A binder for this site on a YkgJ family cysteine cluster protein from Methanocella faces a surface crowded with carboxylates and interrupted by a few hydrophobic side chains. Those acidic groups are comfortable in water, so anything that covers them has to repay the hydration they lose.

Target sequence: MKRTGSCKQCGNCCRDFCIDMHVGGVTDYEFTEYLRWLESHVGVSADIKNFKGRNVELQIRNPCKNLVENKDGTFSCAIHDNKPDICKRYPEEDYGDDVSRDCGFKFIPE

The starting binder, a 72-residue miniprotein: GRVPLYSFEALRAELEEIAESPEADEETRFYVRYLLRKIDEVLRNPDVPPKRVERLRRQAEDIIREVRRRRQ

Predicted starting complex, target first:
């Protein structure tokens, strides 16, 4: 998959984002308990992508405190010039239409 | 005949049998119990995103096929 397009300031990734997470150094029991703990929190989903590899897709549905709505209905980051690095690169993977519906970035087959 | 593996109720029943099987290894048991928990969520909540529902279905079908292959 190849990412195309550009940010259209839709604000969605500041309210609903996905990341890949590795949960290393745990037994099978500890792994499933860790995910159960994560999913006890409102707005948190944790889906296994690879059980043996301990890879999880984490989705967070909580608005970033730096999210600002502009007069024209677009969204900005209050710390735009000092964004965390992950915000500069996001999205690095196609997480699906429910997360990226209005996003200016699209993923196409290579 | 083939067992239809496409309803979550049917997948749940197959996974419950695997989780209780004395022959399943520990990794399979914990993974299957995780899948059962996620299936219960889907059955309870119609708003689970389609991509996550589709991934869950595939995961459940894959582990059921793998366990059946091992038993042959």
């Amino acid at each position: 998959m190849k990412r195309t397009g550009s940010c259209k300031q839709c604000g969605n990734c500041c309210r609903d984002f996905c990341i890949d997470m590795h949960v290393g150094g745990v037994t099978d029991y500890e792994f499933t308990e860790y995910l159960r703990w994560l999913e006890s929190h409102v707005g948190v989903s944790a889906d296994i992508k690879n059980f043996k590899g301990r890879n999880v897709e984490l989705q967070i549905r909580n608005p970033c405190k730096n999210l600002v709505e502009n007069k024209d209905g677009t969204f900005s980051c209050a710390i735009h010039d000092n964004k965390p690095d992950i915000c500069k690169r996001y999205p690095e993977e196609d997480y699906g239409d429910d997360v990226s519906r209005d996003c200016g970035f699209k993923f196409i087959p290579e | 005949g083939r067992v239809p593996l496409y309803s979550f109720e049917a997948l749940r029943a197959e996974l419950e049998e695997i989780a209780e099987s004395p022959e399943a290894d520990e990794e399979t048991r914990f993974y299957v119990r995780y899948l059962l928990r996620k299936i219960d969520e889907v059955l309870r909540n119609p708003d689970v995103p389609p991509k996550r529902v589709e991934r869950l279905r595939r995961q459940a079908e894959d582990i059921i096929r793998e366990v059946r292959r091992r038993r042959q």

The binder's helix 2 lies along target D28, E39, I48 and F51, while helix 3 and the loop before it face target D47, E57 and the loop around Y95. All structures and effects here come from computation, and none was measured at the bench. Each mutant is built on the working design, the best so far, and compared with it. Substitutions are always in the binder.

## Mutant 1: Y34->W

Binder Y34, in helix 2, rests against target I48 and hydrogen-bonds to its backbone. Tryptophan here is flagged as probably looser in the prediction and is dropped. It touches target L35, E39, A46 and I48 but loses the hydrogen bond, which the extra surface apparently cannot repay.

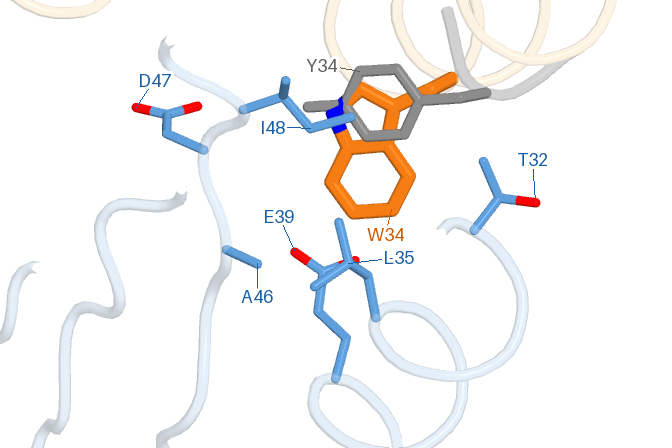
Y34->W beside target L35, E39, A46 and I48, with the old side chain gray, the new one orange and the target's residues blue. In every panel, a dashed line is a polar contact in that particular model; a bond that most other predictions lack is treated as absent in the text.

## Mutant 2: E16->R + F30->A + R55->F

Binder E16 has no stable contact, F30 leans on target D28 and Y29, and R55 forms salt bridges with target D47 and E57. Our calculations strongly disfavor this mutant's complex, and it is discarded. No reliable binding arrangement emerges. Phenylalanine cannot pair with carboxylates, a plausible cause that is not tested alone.

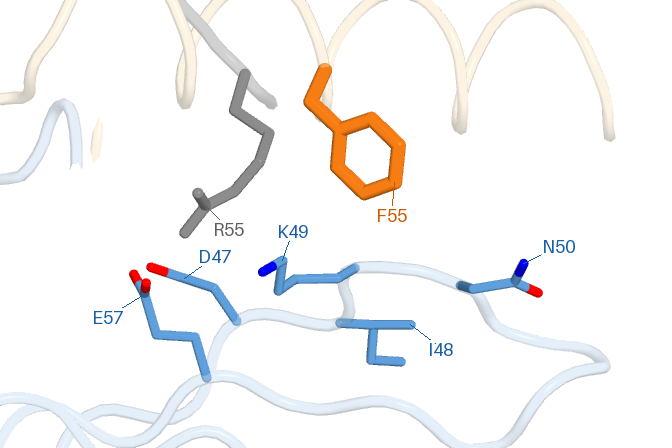
R55->F near target D47 and E57.

## Mutant 3: K38->R + R52->P

Binder K38 pairs with target E39 and D47 and hydrogen-bonds to the A46 backbone; R52 engages target S45 and D47. With these substitutions, the predicted grip is far worse, so neither is kept. The model cannot place the binder with confidence. Proline removes a charge and may distort helix 3, while arginine may not fit lysine's niche.

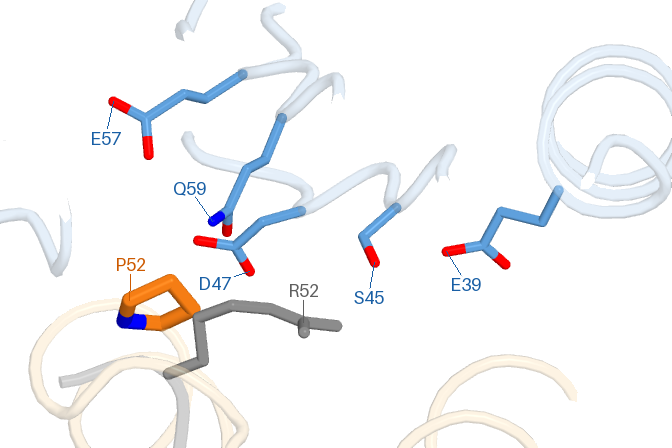
R52->P near target S45, D47 and E57.

## Mutant 4: E27->L + K51->N + Q59->V

Binder E27 lies against target F51 and K52. Binder K51 touches target Y95, and K51 and Q59 hydrogen-bond to the target backbone at D94 and I48, respectively. The prediction is much looser binding, and we set the mutant aside. Its placement is uncertain, perhaps because valine cannot hydrogen-bond through its side chain and asparagine lacks lysine's reach.

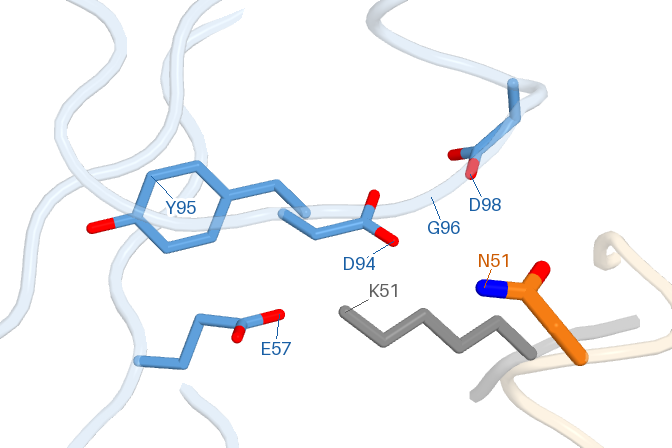
K51->N, laid onto the earlier design's pose, near target D94, Y95 and D98.

## Mutant 5: Y34->N + K51->N + R52->D

The original residues meet target I48, Y95 and D47, respectively. Our calculations weigh heavily against this combination, which is dropped. No dependable complex appears. Aspartate at 52 would face target D47 with the same charge, though the lost ring and lysine may matter too.

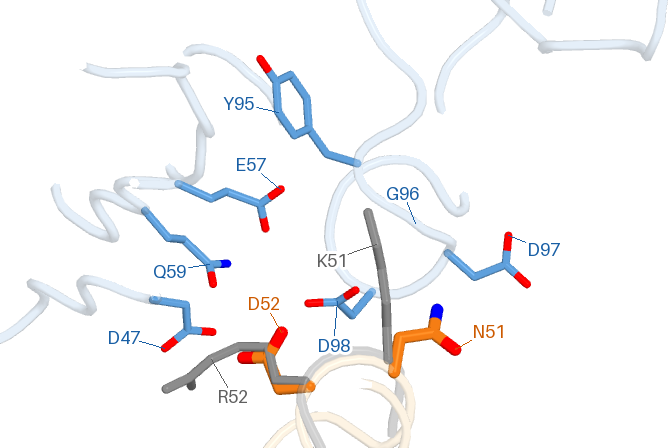
R52->D and K51->N, laid onto the earlier design's pose, near target D47, E57 and Y95.

## Mutant 6: F30->Q + Y34->F

Binder F30 covers target D28 and Y29, and Y34 bonds to the target I48 backbone. This binder is expected to grip far worse and is rejected. Its position on the target is unresolved. Phenylalanine lacks the hydrogen-bonding hydroxyl, which echoes mutant 1, but glutamine could share the blame.

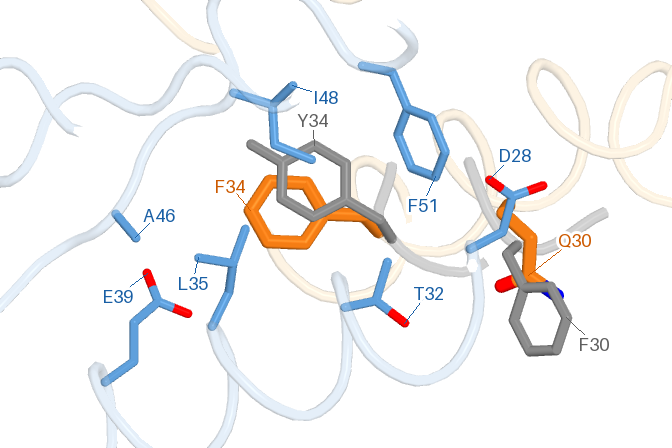
Y34->F and F30->Q near target D28, L35 and I48.

## Mutant 7: V3->A + R37->G + R55->Q

Binder V3 has no lasting contact, R37 touches target R36 and pairs with E39, and R55 pairs with target D47 and E57. The mutant is predicted to be far looser and goes no further. No convincing complex is found. Removing positive charge beside acids probably hurts, and glycine may weaken helix 2.

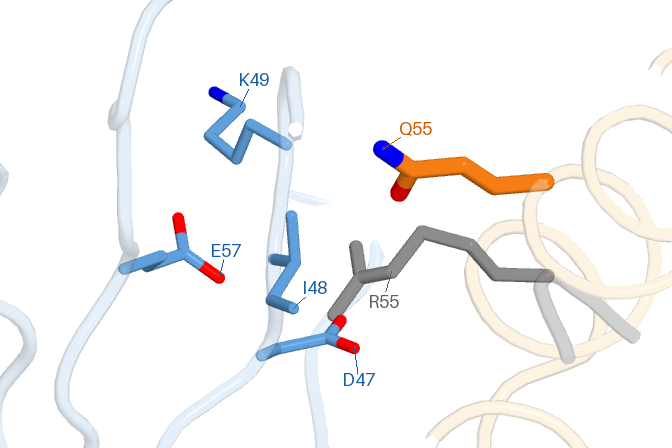
R55->Q near target D47 and E57.

## Mutant 8: K51->R

Binder K51, early in helix 3, touches target Y95 and bonds to the D94 backbone. Our calculations indicate that arginine favors complex formation, and it enters the working design. R51 forms salt bridges with target E57 and D98, stays against Y95 and bonds to that residue's backbone. The charge is unchanged, so the gain likely comes from the guanidinium's reach and broader hydrogen bonding.

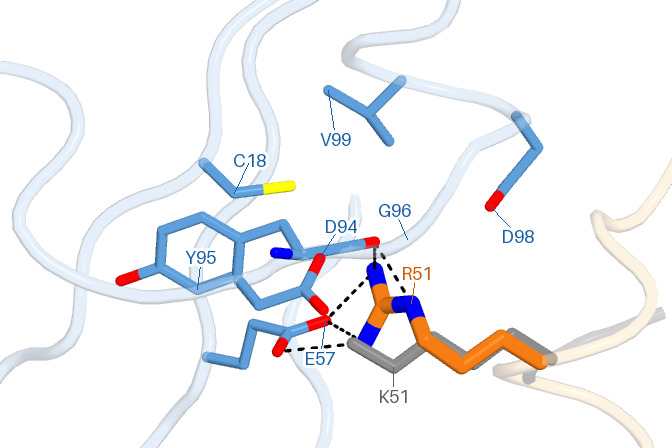
K51->R among target E57, D94, Y95 and D98.

## Mutant 9: Y34->W

With R51 in place, binder Y34 touches target L35 and I48 and retains its bond to the I48 backbone. With tryptophan, the modelled grip is worse, so tyrosine stays. W34 keeps those hydrophobic neighbors but again loses the hydrogen bond, strengthening the case for the hydroxyl. Binder E27 also loses a salt bridge to target K52.

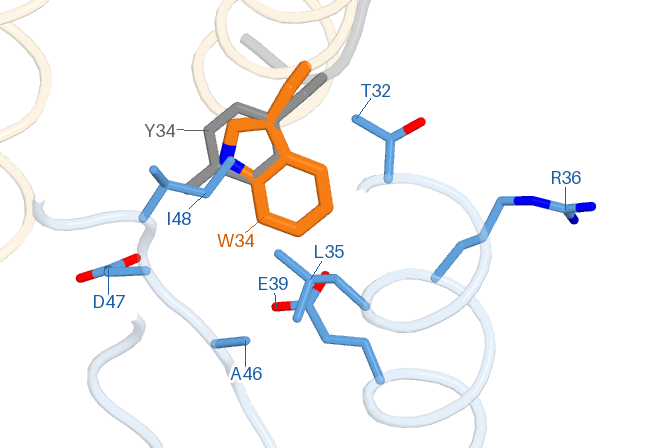
Y34->W near target L35 and I48.

## Mutant 10: Y34->F + K38->Y + P49->L

Binder Y34 and K38 bond to the target backbone, K38 also pairs with target E39 and D47, and P49 touches target D98. The prediction flags this mutant as much looser, and it is discarded. It has no trustworthy placement, plausibly because helix 2 loses both the hydroxyl and the charge that secure it.

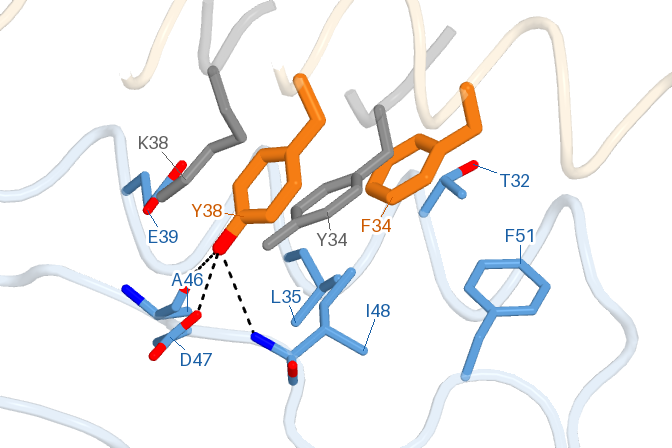
Y34->F and K38->Y near target E39, A46, D47 and I48.

## Mutant 11: D25->S + E41->K

Binder D25 sits in a loop without a steady partner, while E41 lies near the like-charged target E39. Our calculations favor the new complex, and both substitutions are carried forward. K41 forms a salt bridge with target E39; S25 still has no partner. Turning repulsion into attraction is the likelier explanation, although removing the charge at 25 may also help.

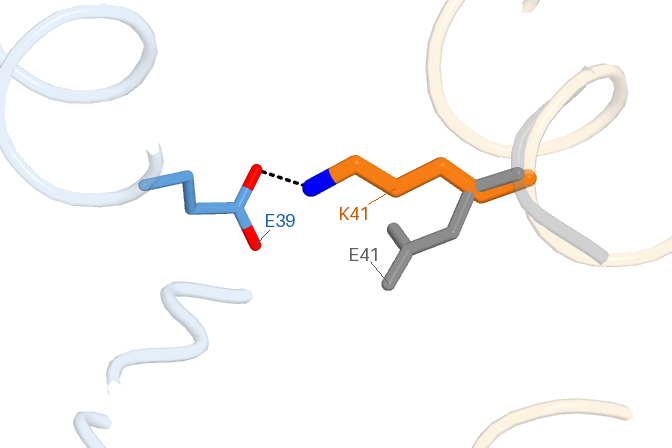
E41->K beside target E39.

## Mutant 12: Y31->R + R52->H

Binder Y31 rests on target I48 and F51. R52 engages target S45 and D47, though close to the like-charged R61. With this pair, the predicted grip is far worse, and neither is retained. The binding arrangement becomes uncertain. Histidine is short and mostly neutral, and arginine puts charge against a hydrophobic patch; either could be responsible.

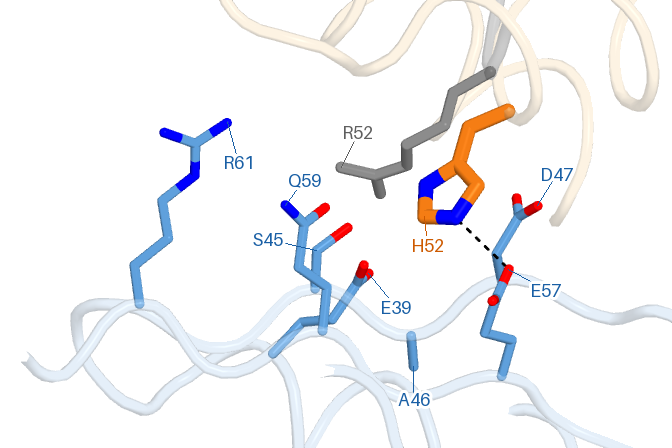
R52->H near target S45, D47 and R61.

## Mutant 13: F30->W + Y31->E

Binder F30 contacts target D28 and Y29, and Y31 contacts target I48 and F51. In the prediction this mutant is probably indistinguishable from the working design, which stands. W30 additionally reaches target T32, while E31 keeps F51 but loses I48. The effects may cancel, or both positions may be tolerant.

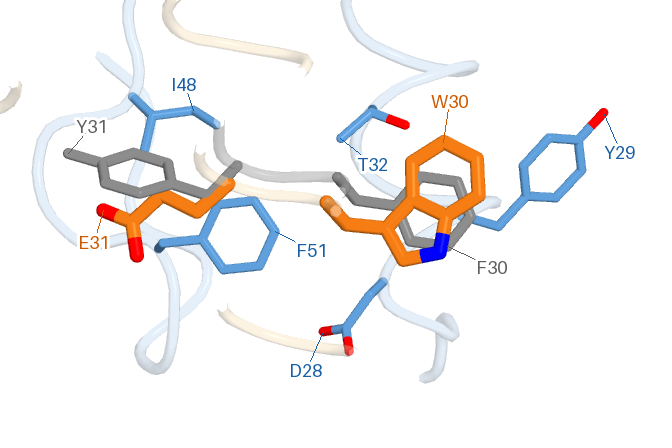
F30->W and Y31->E near target D28, Y29, T32, I48 and F51.

## Mutant 14: Y31->Q + R37->Q

Binder Y31 covers target I48 and F51, and R37 touches target R36 and pairs with E39. Our calculations disfavor this complex, and the mutant is dropped. Q31 keeps only target F51, and Q37 trades the salt bridge for a hydrogen bond to E39. Mutant 13 lost the same I48 contact without a net cost, which casts suspicion on position 37, unless W30 was compensating.

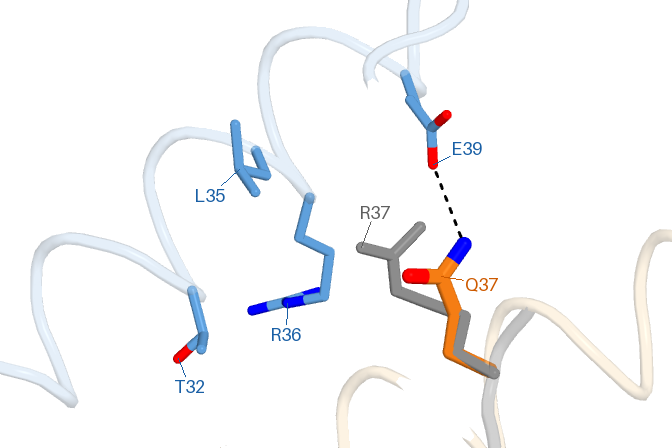
R37->Q near target R36 and E39.

## Mutant 15: E27->D + K38->H + R52->Q

Binder E27 touches target D28, F51 and K52, while K38 and R52 both pair with target D47. The expected grip is far worse, so the working design is unchanged. The model settles on no clear complex, probably because the acids around target D47 lose much of their countercharge.

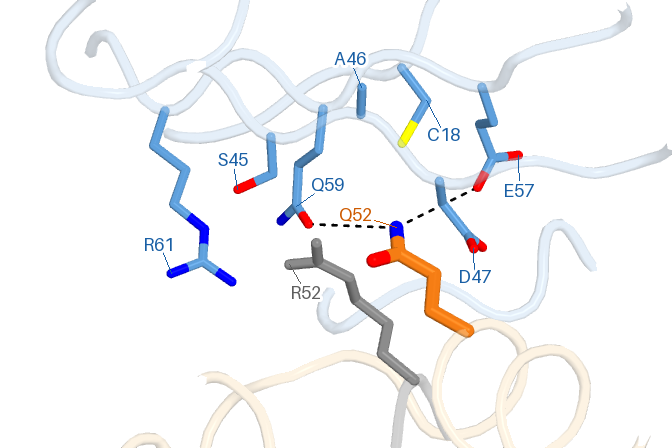
R52->Q near target S45, D47 and E57.

## Mutant 16: F30->A

Binder F30 lies against target D28 and Y29. Alanine is predicted to bind about as tightly and is not adopted. A30 still touches target D28, and binder Y34 gains contact with target T32. The ring thus seems dispensable here, pointing to the other substitutions in mutant 2 as the cause of its decline.

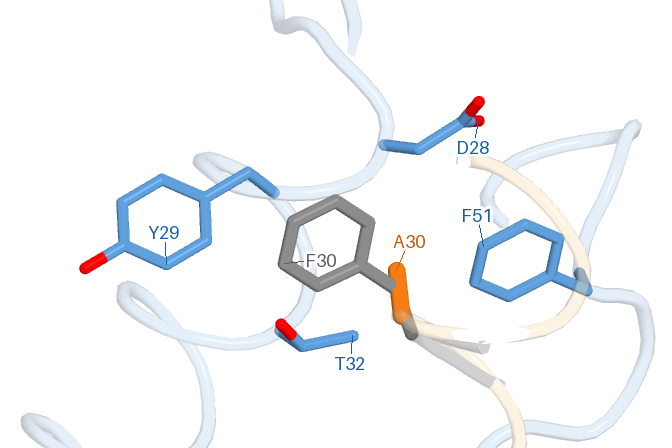
F30->A near target D28, Y29 and T32.

## Mutant 17: K38->L + K41->Y + R55->Y

Binder K38, K41 and R55 form salt bridges across target E39, D47 and E57. Our calculations strongly disfavor their replacement, and it is rejected. No credible placement remains. Neutral, bulky side chains would cover these carboxylates without balancing their charge.

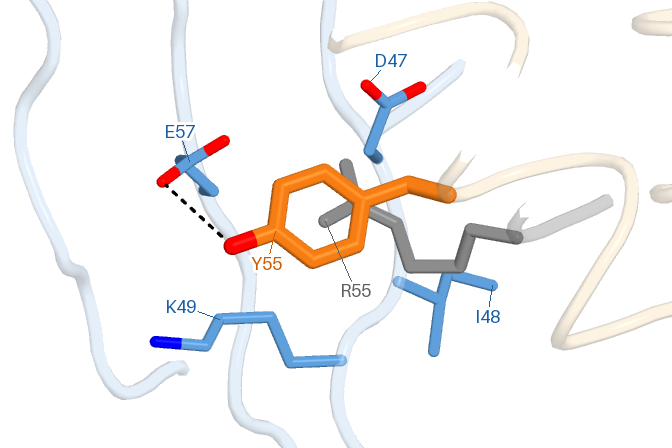
R55->Y near target D47 and E57.

## Mutant 18: F30->Y + P49->S + P50->R

Binder F30 touches target D28 and Y29, P49 touches target D98, and P50 has no regular partner. With these substitutions, the binder is predicted to grip better, and all join the working design. Y30 keeps the same neighbors, S49 hydrogen-bonds to target D98, and R50 and R51 make backbone hydrogen bonds with target D97. Binder R52 gives up target S45 and gains a salt bridge with E57. Replacing the prolines may let this segment fit the acidic loop, but no substitution is isolated.

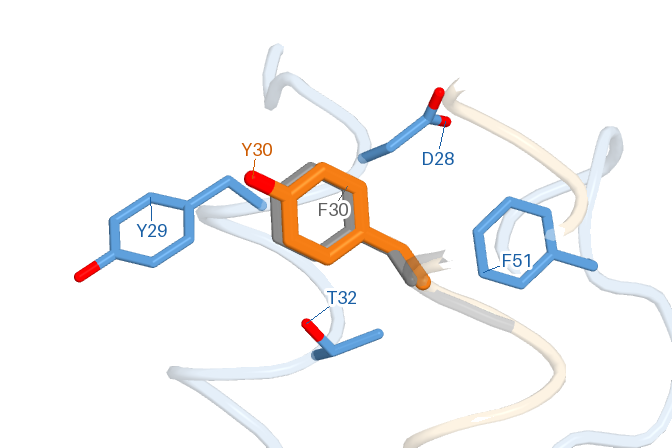
F30->Y near target D28 and Y29.

## Mutant 19: E27->G + R37->K + Q59->I

Binder E27 lies against target F51 and K52, R37 touches target R36, and Q59 bonds to the target I48 backbone. The prediction is far looser binding, and the mutant is discarded. G27 only grazes target D28 and Y29, and K37 has no steady contact. I59 touches target I48, but the hydrogen bonds to that backbone from both 59 and Y34 vanish. Helix 2 appears to shift, and new contacts from binder T28 and Y30 seemingly do not compensate.

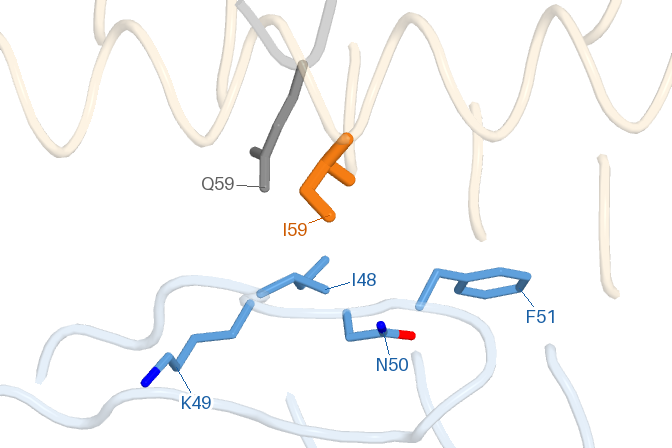
Q59->I near target I48 and F51.

## What this target asks of a binder

The best design is mutant 18, predicted to bind far better than the start, with a confidently modelled interface. It carries D25->S + F30->Y + E41->K + P49->S + P50->R + K51->R.

Final sequence: GRVPLYSFEALRAELEEIAESPEASEETRYYVRYLLRKIDKVLRNPDVSRRRVERLRRQAEDIIREVRRRRQ

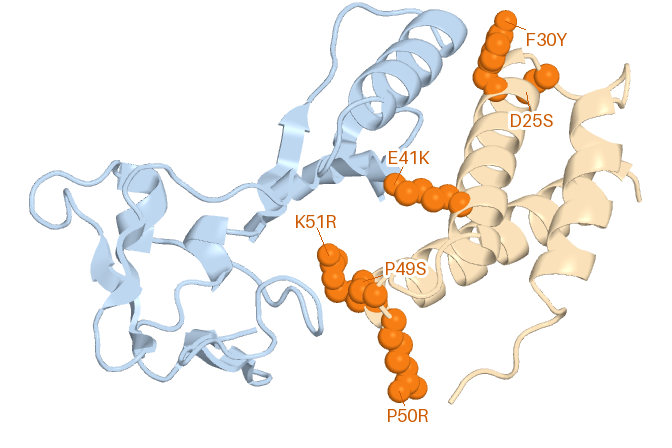
The final complex, with the target pale blue, the binder pale orange and side chains that differ from the start as orange spheres.

The predictions favor long, positively charged side chains facing the target's acids: binder K38 and K41 at target E39, K38, R52 and R55 at target D47, and R51, R52 and R55 at target E57. Arginine outperforms lysine at 51, where it also reaches target D98. Every mutant altering 38, 52 or 55 fares far worse, though always alongside other substitutions.

They also favor hydrogen bonds to the target backbone, from binder Y34 and Q59 at I48 and from K38 at A46. Tyrosine suits 34 apparently because it supplies both a ring and a hydroxyl. Binder S49 and R50 offer polar partners to target D98 and D97. Position 30 accepts small or aromatic residues, and the evidence on Y31 and R37 is less clear.

The computed results argue against placing acids opposite target E39 or D47, neutralizing the central basic residues, or trading a backbone hydrogen bond for more hydrophobic surface.